The starting design was a 70-residue minibinder that laid two helices, joined by a loop, against a glutathione S-transferase from Mycobacteriales.

Target sequence: MSGVSRLTSGVLQGGEPPAGSGTDTGVMQSRDADAAELLHMCSIEDWARARALGEHRPTSLAESGFIHLSAPYQIHLPANRLYRGRCDLVVLSVALNLLDCPVRWEPGVPSDPESMLFPHLYGPLPIAAVNSVANFRPGPDGFFEPLAQTTY

Starting binder: SIKEKVELLKKRLKELKIIIKMSKAALKHPEKLAPSRVKKLQIALKRDQKSYKEIKIKYKEAKKEYKRQQ

A model of the two together, with the target as the first chain:
């Protein structure tokens, strides 16, 4: 389960699956859950604004009450669904232990409890919790690829 | 190579099936979504279904070419 691409000074890097009984086949209450990479996609422009303000508050926070995060193995799915072909995105690596607000792994489709789970951050993302930033660009066919989980 | 093209197209079809399924499921209950998100998902679903059909044709053609090269 664990594993990863790592953000370091402009290099993209590398979700915690839920602890619930009906929501995963592996329990993420272990030390692997603490090491899980959490990623966030936003535009280069939004990241610049967040740096100037000290925290990131995308419109999804106001609209849905949380910021969408992703594990590396799943990030291409929302990228291809919502951002297909965009070349202005960055991926932020988020340190779970530096967040001020809780992260909950919840169905990506709220009305379908069997849908794939994604990590949702219930509050703003402080820039201090961002370990690294990298460009996130699609390949020539306009599709984004999954990111590797970082392993040592 | 034609083998690499076949494998890429197969991967794209699998990924599109997943995101189409998610979009369809979300749109079954649009009242649980912000109105702007409903519109974005409707547009995305139409695009993804079109992409799936187009890529499926390319995949079938690439498979035929790969078999001819065997």
């Amino acid at each position: 389960m664990s594993g990863v691409s790592r953000l370091t000074s402009g290099v993209l890097q590398g979700g915690e699956p839920p602890a619930g009984s009906g929501t995963d086949t592996g329990v993420m209450q272990s030390r692997d859950a603490d090491a899980a990479e959490l990623l966030h996609m936003c535009s280069i422009e939004d990241w610049a604004r967040a740096r100037a303000l000290g925290e990131h508050r995308p419109t999804s926070l106001a609209e849905s009450g949380f910021i969408h995060l992703s594990a590396p193995y799943q990030i291409h799915l929302p990228a291809n669904r919502l951002y297909r072909g965009r070349c202005d995105l960055v991926v932020l690596s988020v340190a779970l232990n530096l967040l001020d607000c809780p992260v909950r792994w919840e169905p990506g489709v709220p009305s379908d409890p069997e849908s794939m789970l994604f990590p949702h951050l219930y509050g703003p993302l402080p820039i201090a919790a961002v370990n690294s930033v990298a460009n996130f660009r699609p390949g020539p066919d306009g599709f984004f690829e999954p990111l590797a989980q970082t392993t040592y | 190579s034609i083998k690499e093209k076949v494998e890429l197209l197969k991967k794209r079809l699998k990924e599109l099936k997943i995101i189409i399924k998610m979009s369809k499921a979300a749109l079954k209950h649009p009242e649980k979504l912000a109105p702007s998100r409903v519109k974005k998902l409707q547009i995305a679903l139409k695009r993804d279904q079109k992409s799936y059909k187009e890529i499926k044709i390319k995949y079938k053609e690439a498979k035929k070419e790969y078999k001819r090269q065997q």

All structures and outcomes described here were computed rather than measured, and real binding may differ.

On the binder's first helix, Lys11 and Arg12 faced an acidic patch formed by target Asp141 and Glu145, while binder Arg12, Leu16 and Ile55 gathered around target Phe143. Binder Ile19 lay against target Leu77, Asn80 and Arg81, and Arg47 and Asp48 on the second helix met target Arg84. Each round made substitutions in the incumbent, the best design up to that point.

Round 1 introduced p.Leu8Ile + p.Arg37Met. Leu8 had grazed target Asp141, and Arg37, on the second helix, had held its positive charge near target Arg81. The variant outperformed the starting design in silico and became the incumbent. Ile8 still grazed Asp141, Met37 brushed target Leu82, and binder Ala25 eased away from target Val109. Relief of charge repulsion was a plausible cause, although neither substitution was tested alone.

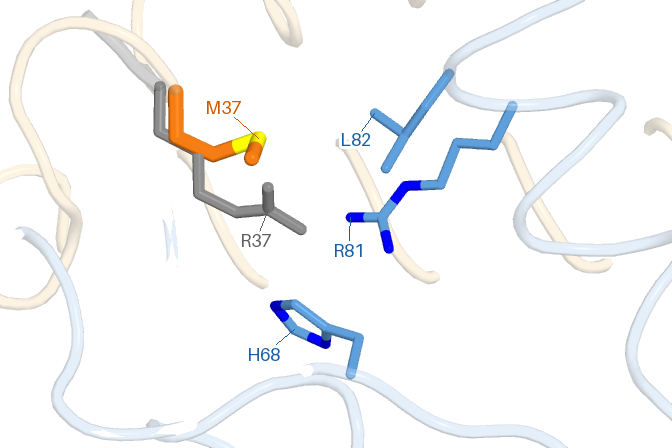
The p.Arg37Met site is shown with target His68, Arg81 and Leu82, with the old side chain in gray, the new one in orange and target residues in blue. Here and below, any dashes link polar atoms that lie close in one sampled model; the discussion ignores those that don't recur across predictions.

Round 2 combined p.Arg12Ile + p.Leu16Trp. Both original residues had rested against target Phe143, and Arg12 had also formed salt bridges with Asp141 and Glu145. Predicted binding was far weaker, and the incumbent stayed. The variant could not be placed reliably on the target. Lost charge pairing, crowding by the large indole ring, or both could have been responsible.

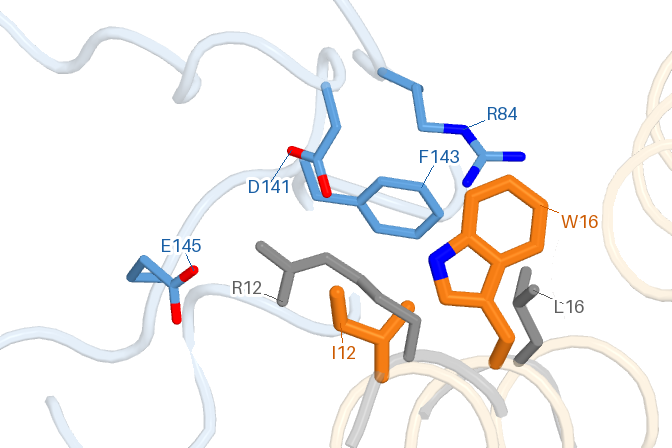
The substitutions p.Arg12Ile + p.Leu16Trp are overlaid on the earlier pose beside target Arg84, Asp141, Phe143 and Glu145.

In round 3, p.Arg12Glu + p.Ala25Ile reversed the charge facing the acidic patch and enlarged a first-helix alanine that had lightly touched target Val109 and Ser111. This pair underperformed badly in silico and was dropped. No dependable binding arrangement emerged. A glutamate would probably have been repelled by target Asp141 and Glu145, though the isoleucine may have contributed too.

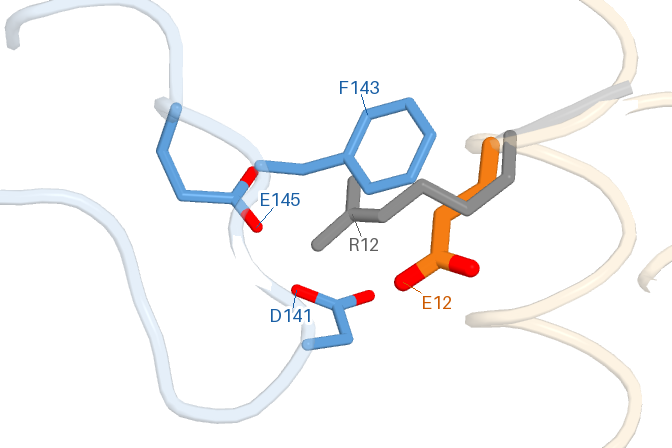
Here p.Arg12Glu is superimposed on the earlier pose with target Asp141, Phe143 and Glu145.

Round 4 tested p.Ile18Met + p.Leu41Ala, one substitution on each helix. Ile18 had leaned on target Leu77, whereas Leu41 had only skimmed target Arg81 and Leu82. Predicted affinity was much lower, so neither was kept. Met18 still reached Leu77, but Ala41 made no lasting contact, and binder Ser23 lost its hydrogen bond to target Arg81. Shortening the leucine may have removed support around Arg81, and flexible methionine may have been a poor replacement for isoleucine.

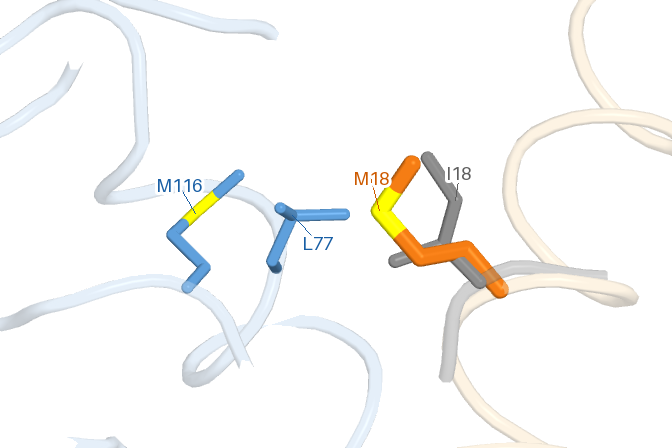
The p.Ile18Met site appears beside target Leu77 and Met116.

Round 5, p.Arg12Met + p.Asp48Tyr, replaced the binder's salt-bridge partners for the acidic patch and for target Arg84, respectively. The variant fell far below the incumbent in predicted affinity and was set aside. Its position on the target was uncertain. Neutral side chains could not reproduce either charge pairing, which offered a likely explanation without showing which loss mattered more.

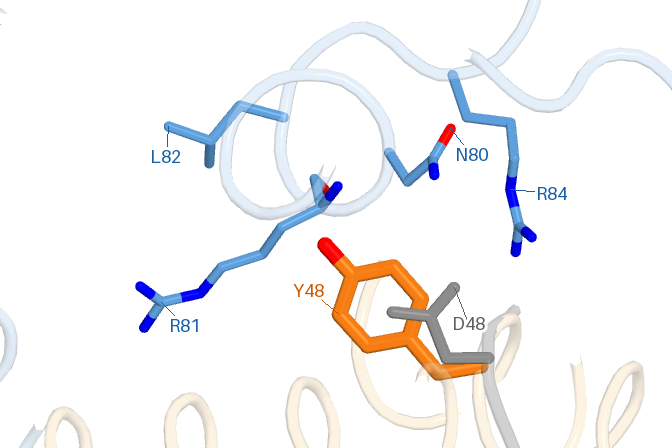
The substitution p.Asp48Tyr is laid onto the earlier pose near target Asn80, Arg81, Leu82 and Arg84.

Round 6 made the single substitution p.Ser23Asn, at the first-helix serine that had hydrogen-bonded to target Arg81. Predicted binding weakened sharply, and serine was retained. No trustworthy pose was obtained. Asparagine can also form hydrogen bonds, but its longer amide may not have fitted where a small hydroxyl had.

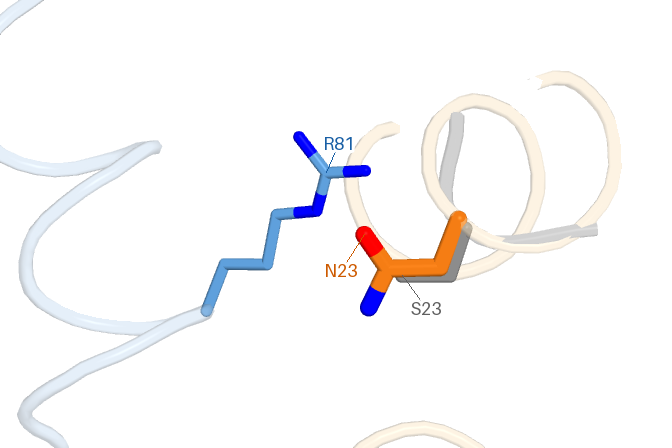
An overlay on the earlier pose shows p.Ser23Asn with target Arg81.

Round 7 examined p.Arg12Asp, at the arginine that had bridged target Asp141 and Glu145 while lying against Phe143. It greatly underperformed the incumbent in silico and was discarded. Although the new contacts could not be resolved, the loss this time belonged to position 12 alone. A short, negative side chain presumably turned attraction into repulsion and offered the aromatic ring less surface.

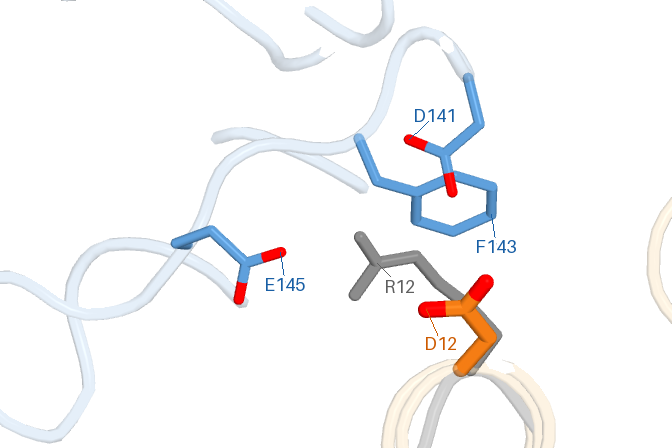
The p.Arg12Asp variant is set on the earlier pose among target Asp141, Phe143 and Glu145.

In round 8, p.Lys11Gly removed the neighboring side chain, which had formed a salt bridge with target Glu145. Predicted affinity was lower, and lysine stayed. Gly11 had no persistent contact with the target. Besides giving up the charge pair, glycine may have loosened the first helix, since its flexible backbone favors helices poorly.

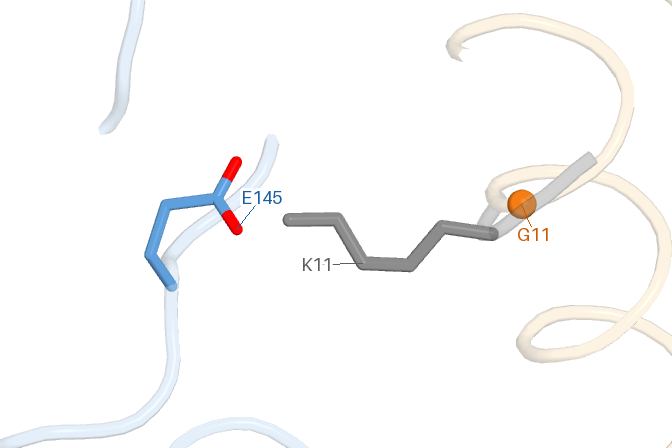
The p.Lys11Gly site is drawn with target Glu145.

Round 9 brought p.Ile43Thr to a second-helix position that had made no regular contact with the target. Predicted binding was stronger, and this variant became the incumbent. Thr43 did not engage the target either, but contacts changed elsewhere. Binder Met22 left target Val109 for Asp112 and gained a backbone hydrogen bond with Arg81. In the binder's loop, Leu33 settled against target Val109 and Lys32 drew away from Ser111. The benefit appeared indirect, and the contacts did not reveal how threonine produced it.

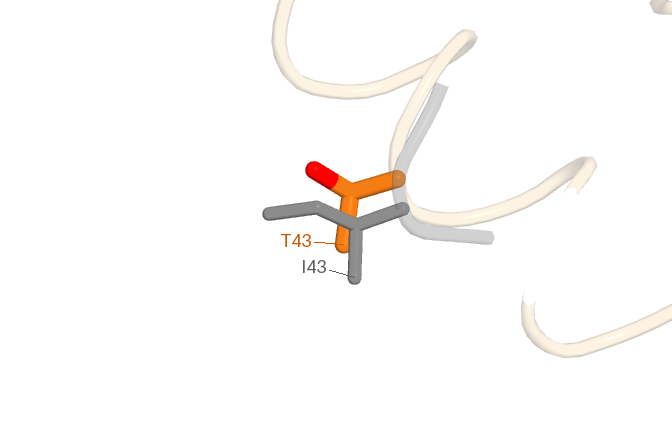
The p.Ile43Thr site is shown with no target residue near enough to draw.

Round 10 tried p.Lys40Leu, about a turn earlier on the same helix, where lysine had lacked a consistent target partner. The variant outperformed the incumbent in silico and replaced it. Leu40 rested against target Tyr83. A nonpolar side chain on an aromatic ring probably buried additional hydrophobic surface and so extended the interface.

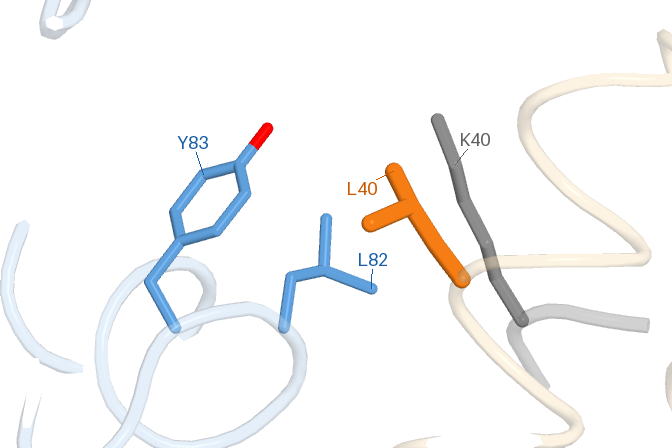
The substitution p.Lys40Leu appears with target Leu82 and Tyr83.

Round 11 introduced aromatic rings through p.Ile19Tyr + p.Arg47Phe. Ile19 had lain against target Asn80 and Arg81. Arg47 had hydrogen-bonded to the backbone of those residues and run alongside target Arg84 despite their like charges. Predicted affinity was lower, and the incumbent stood. Tyr19 kept the same neighbors and Phe47 still met Arg84, but the arginine's hydrogen bonds were gone. Binder Lys11 also lost its salt bridge, Met22 its backbone hydrogen bond, and Leu33 its contact with target Val109. The bonds made by Arg47 may have been worth more than the repulsion cost, although tyrosine could have shared the blame.

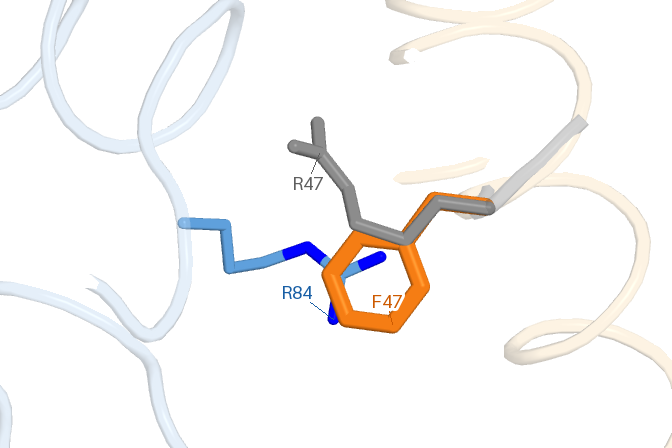
The p.Arg47Phe site is shown with target Arg84, the old binder laid onto the new pose.

Round 12 placed a neutral amide, by p.Arg12Asn, where arginine had engaged target Asp141, Phe143 and Glu145. Much weaker predicted binding ruled it out. Asn12 hydrogen-bonded to Asp141 and still touched Phe143, but formed no salt bridges. Contacts rearranged farther along the helix, where binder Glu15 gained a hydrogen bond to target His76, while Met22 and Ala26 lost backbone hydrogen bonds with target Arg81 and Ser111, respectively. Polarity alone seemed insufficient, and a need for arginine's charge and reach fitted all the replacements tried here.

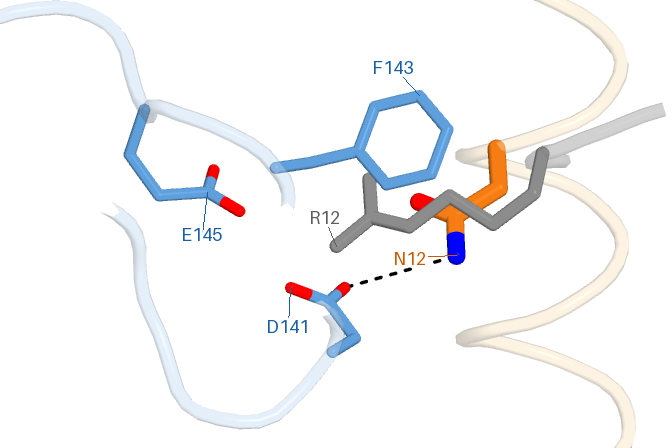
Target Asp141, Phe143 and Glu145 are drawn around p.Arg12Asn.

Round 13 paired p.Met22Trp + p.Gln49Lys. Met22 had contacted target Arg81 and Asp112, while Gln49, on the second helix, had no stable partner on the target. Predicted affinity was essentially unchanged, and the incumbent was kept. Trp22 preserved the backbone hydrogen bond with Arg81 but leaned on target Pro113 instead. Lys49 stayed unengaged, and binder Leu41 gained contact with Arg81. One set of contacts may simply have been traded for another of similar value.

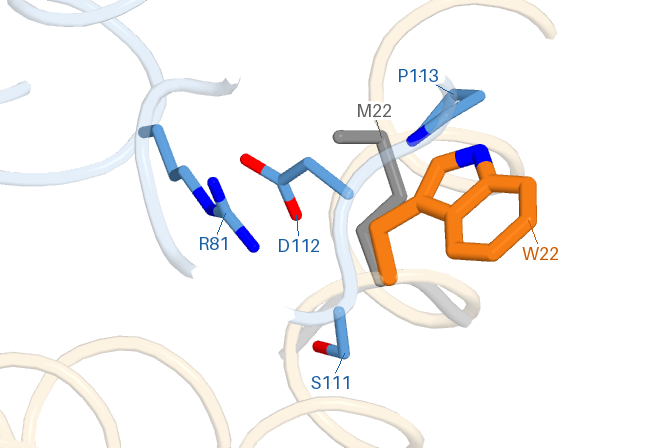
The p.Met22Trp site is pictured with target Arg81, Ser111, Asp112 and Pro113.

In round 14, p.Lys32Arg + p.Leu40Ile altered a loop lysine that had just reached target Pro110 and the leucine on target Tyr83. The variant underperformed in silico and was not carried forward. Arg32 made fuller contact with Pro110, while Ile40 met target Leu82 in place of Tyr83. Isoleucine branches closer to the backbone than leucine and may have been unable to reach the ring, though its effect was not separated from that of Arg32.

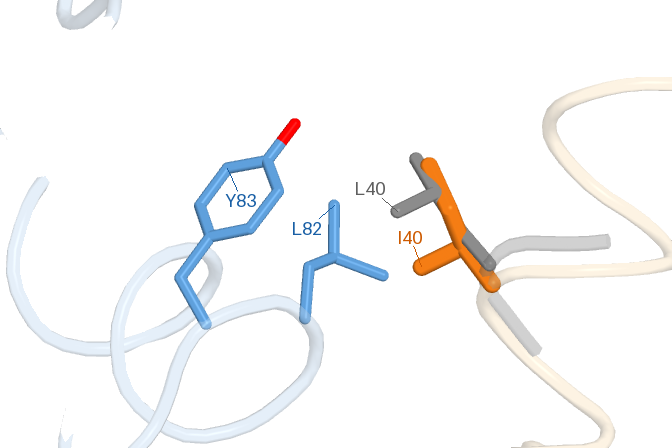
Target Leu82 and Tyr83 are shown next to p.Leu40Ile.

Round 15 applied p.Arg47Ile + p.Asp48Ile to the residues that had bonded to the target backbone at Asn80 and Arg81 and paired with target Arg84, respectively. Predicted binding was far weaker, leaving the incumbent in place. The complex could not be modelled with confidence. Isoleucine side chains supply neither hydrogen bonds nor charge, so these polar target groups were probably left without partners.

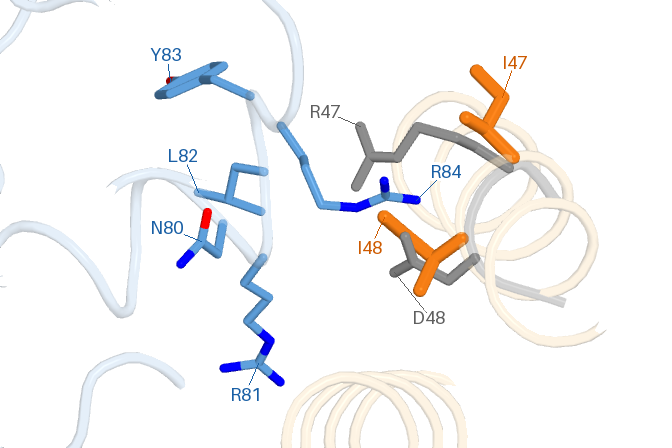
The substitutions p.Arg47Ile + p.Asp48Ile are overlaid on the earlier pose with target Asn80, Arg81, Leu82, Tyr83 and Arg84.

Round 16 tested p.Ala26Leu near the end of the first helix, where alanine had made a backbone hydrogen bond with target Ser111. Predicted affinity dropped steeply, and alanine was retained. Leu26 lay against target Val109, and the binder shifted. Met22 left target Arg81 and Asp112 for Gly108 and Val109, binder Leu33 lost Val109, and binder Glu15 approached the like charge of target Glu145. The larger side chain probably prevented the close approach that alanine had allowed.

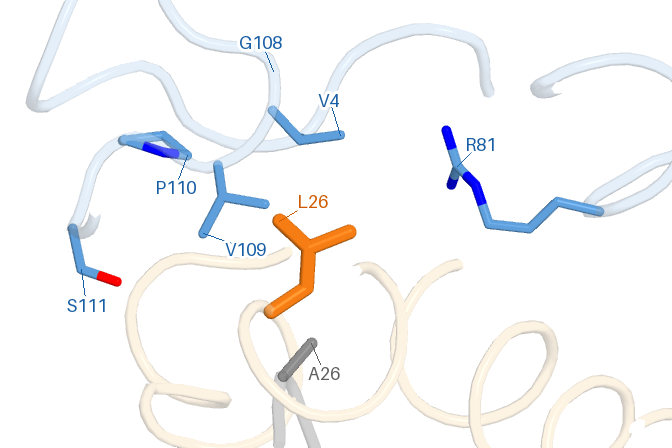
The p.Ala26Leu site is shown among target Val4, Arg81, Gly108, Val109, Pro110 and Ser111.

The best design overall was the incumbent from round 10, carrying p.Leu8Ile + p.Arg37Met + p.Lys40Leu + p.Ile43Thr. It far outperformed the starting design in silico, and its interface was predicted with confidence.

Final binder: SIKEKVEILKKRLKELKIIIKMSKAALKHPEKLAPSMVKLLQTALKRDQKSYKEIKIKYKEAKKEYKRQQ

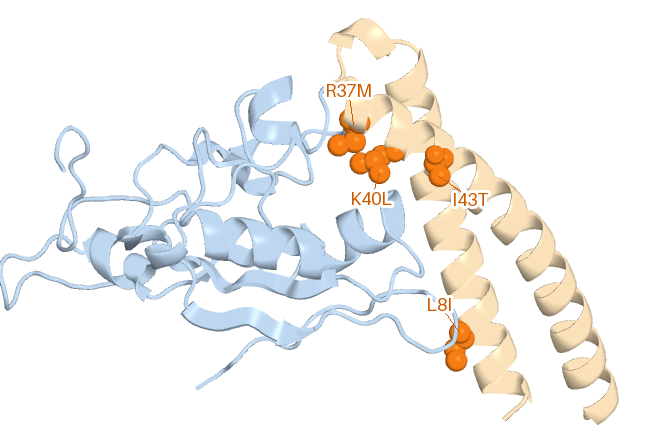
The whole final complex is shown with the target in pale blue, the binder in pale orange and the side chains that differ from the start as orange spheres.

Taken together, the predictions favored positive binder residues opposite target Asp141 and Glu145, with lysine at position 11 and, above all, arginine at 12. Nearby, nonpolar Leu16 and Ile55 covered target Phe143. Around target Asn80, Arg81 and Arg84, the favored design kept Ile19 and a polar set of Arg47, Asp48 and Ser51, although the first three were only changed in pairs and Ser51 was untested. Toward target Leu82, Tyr83 and Val109, the predictions preferred a hydrophobic face made of binder Leu33, Met37, Leu40 and Leu41, with the clearest evidence for Leu40. Binder Ala34, Pro35 and Ser36 met target Glu63 beside that face, and threonine was preferred to isoleucine at 43 despite making no direct contact. The predictions argued against neutralizing or reversing the charge at 12, placing glycine at 11, making 47 and 48 nonpolar together, and enlarging the small side chains at 23 and 26.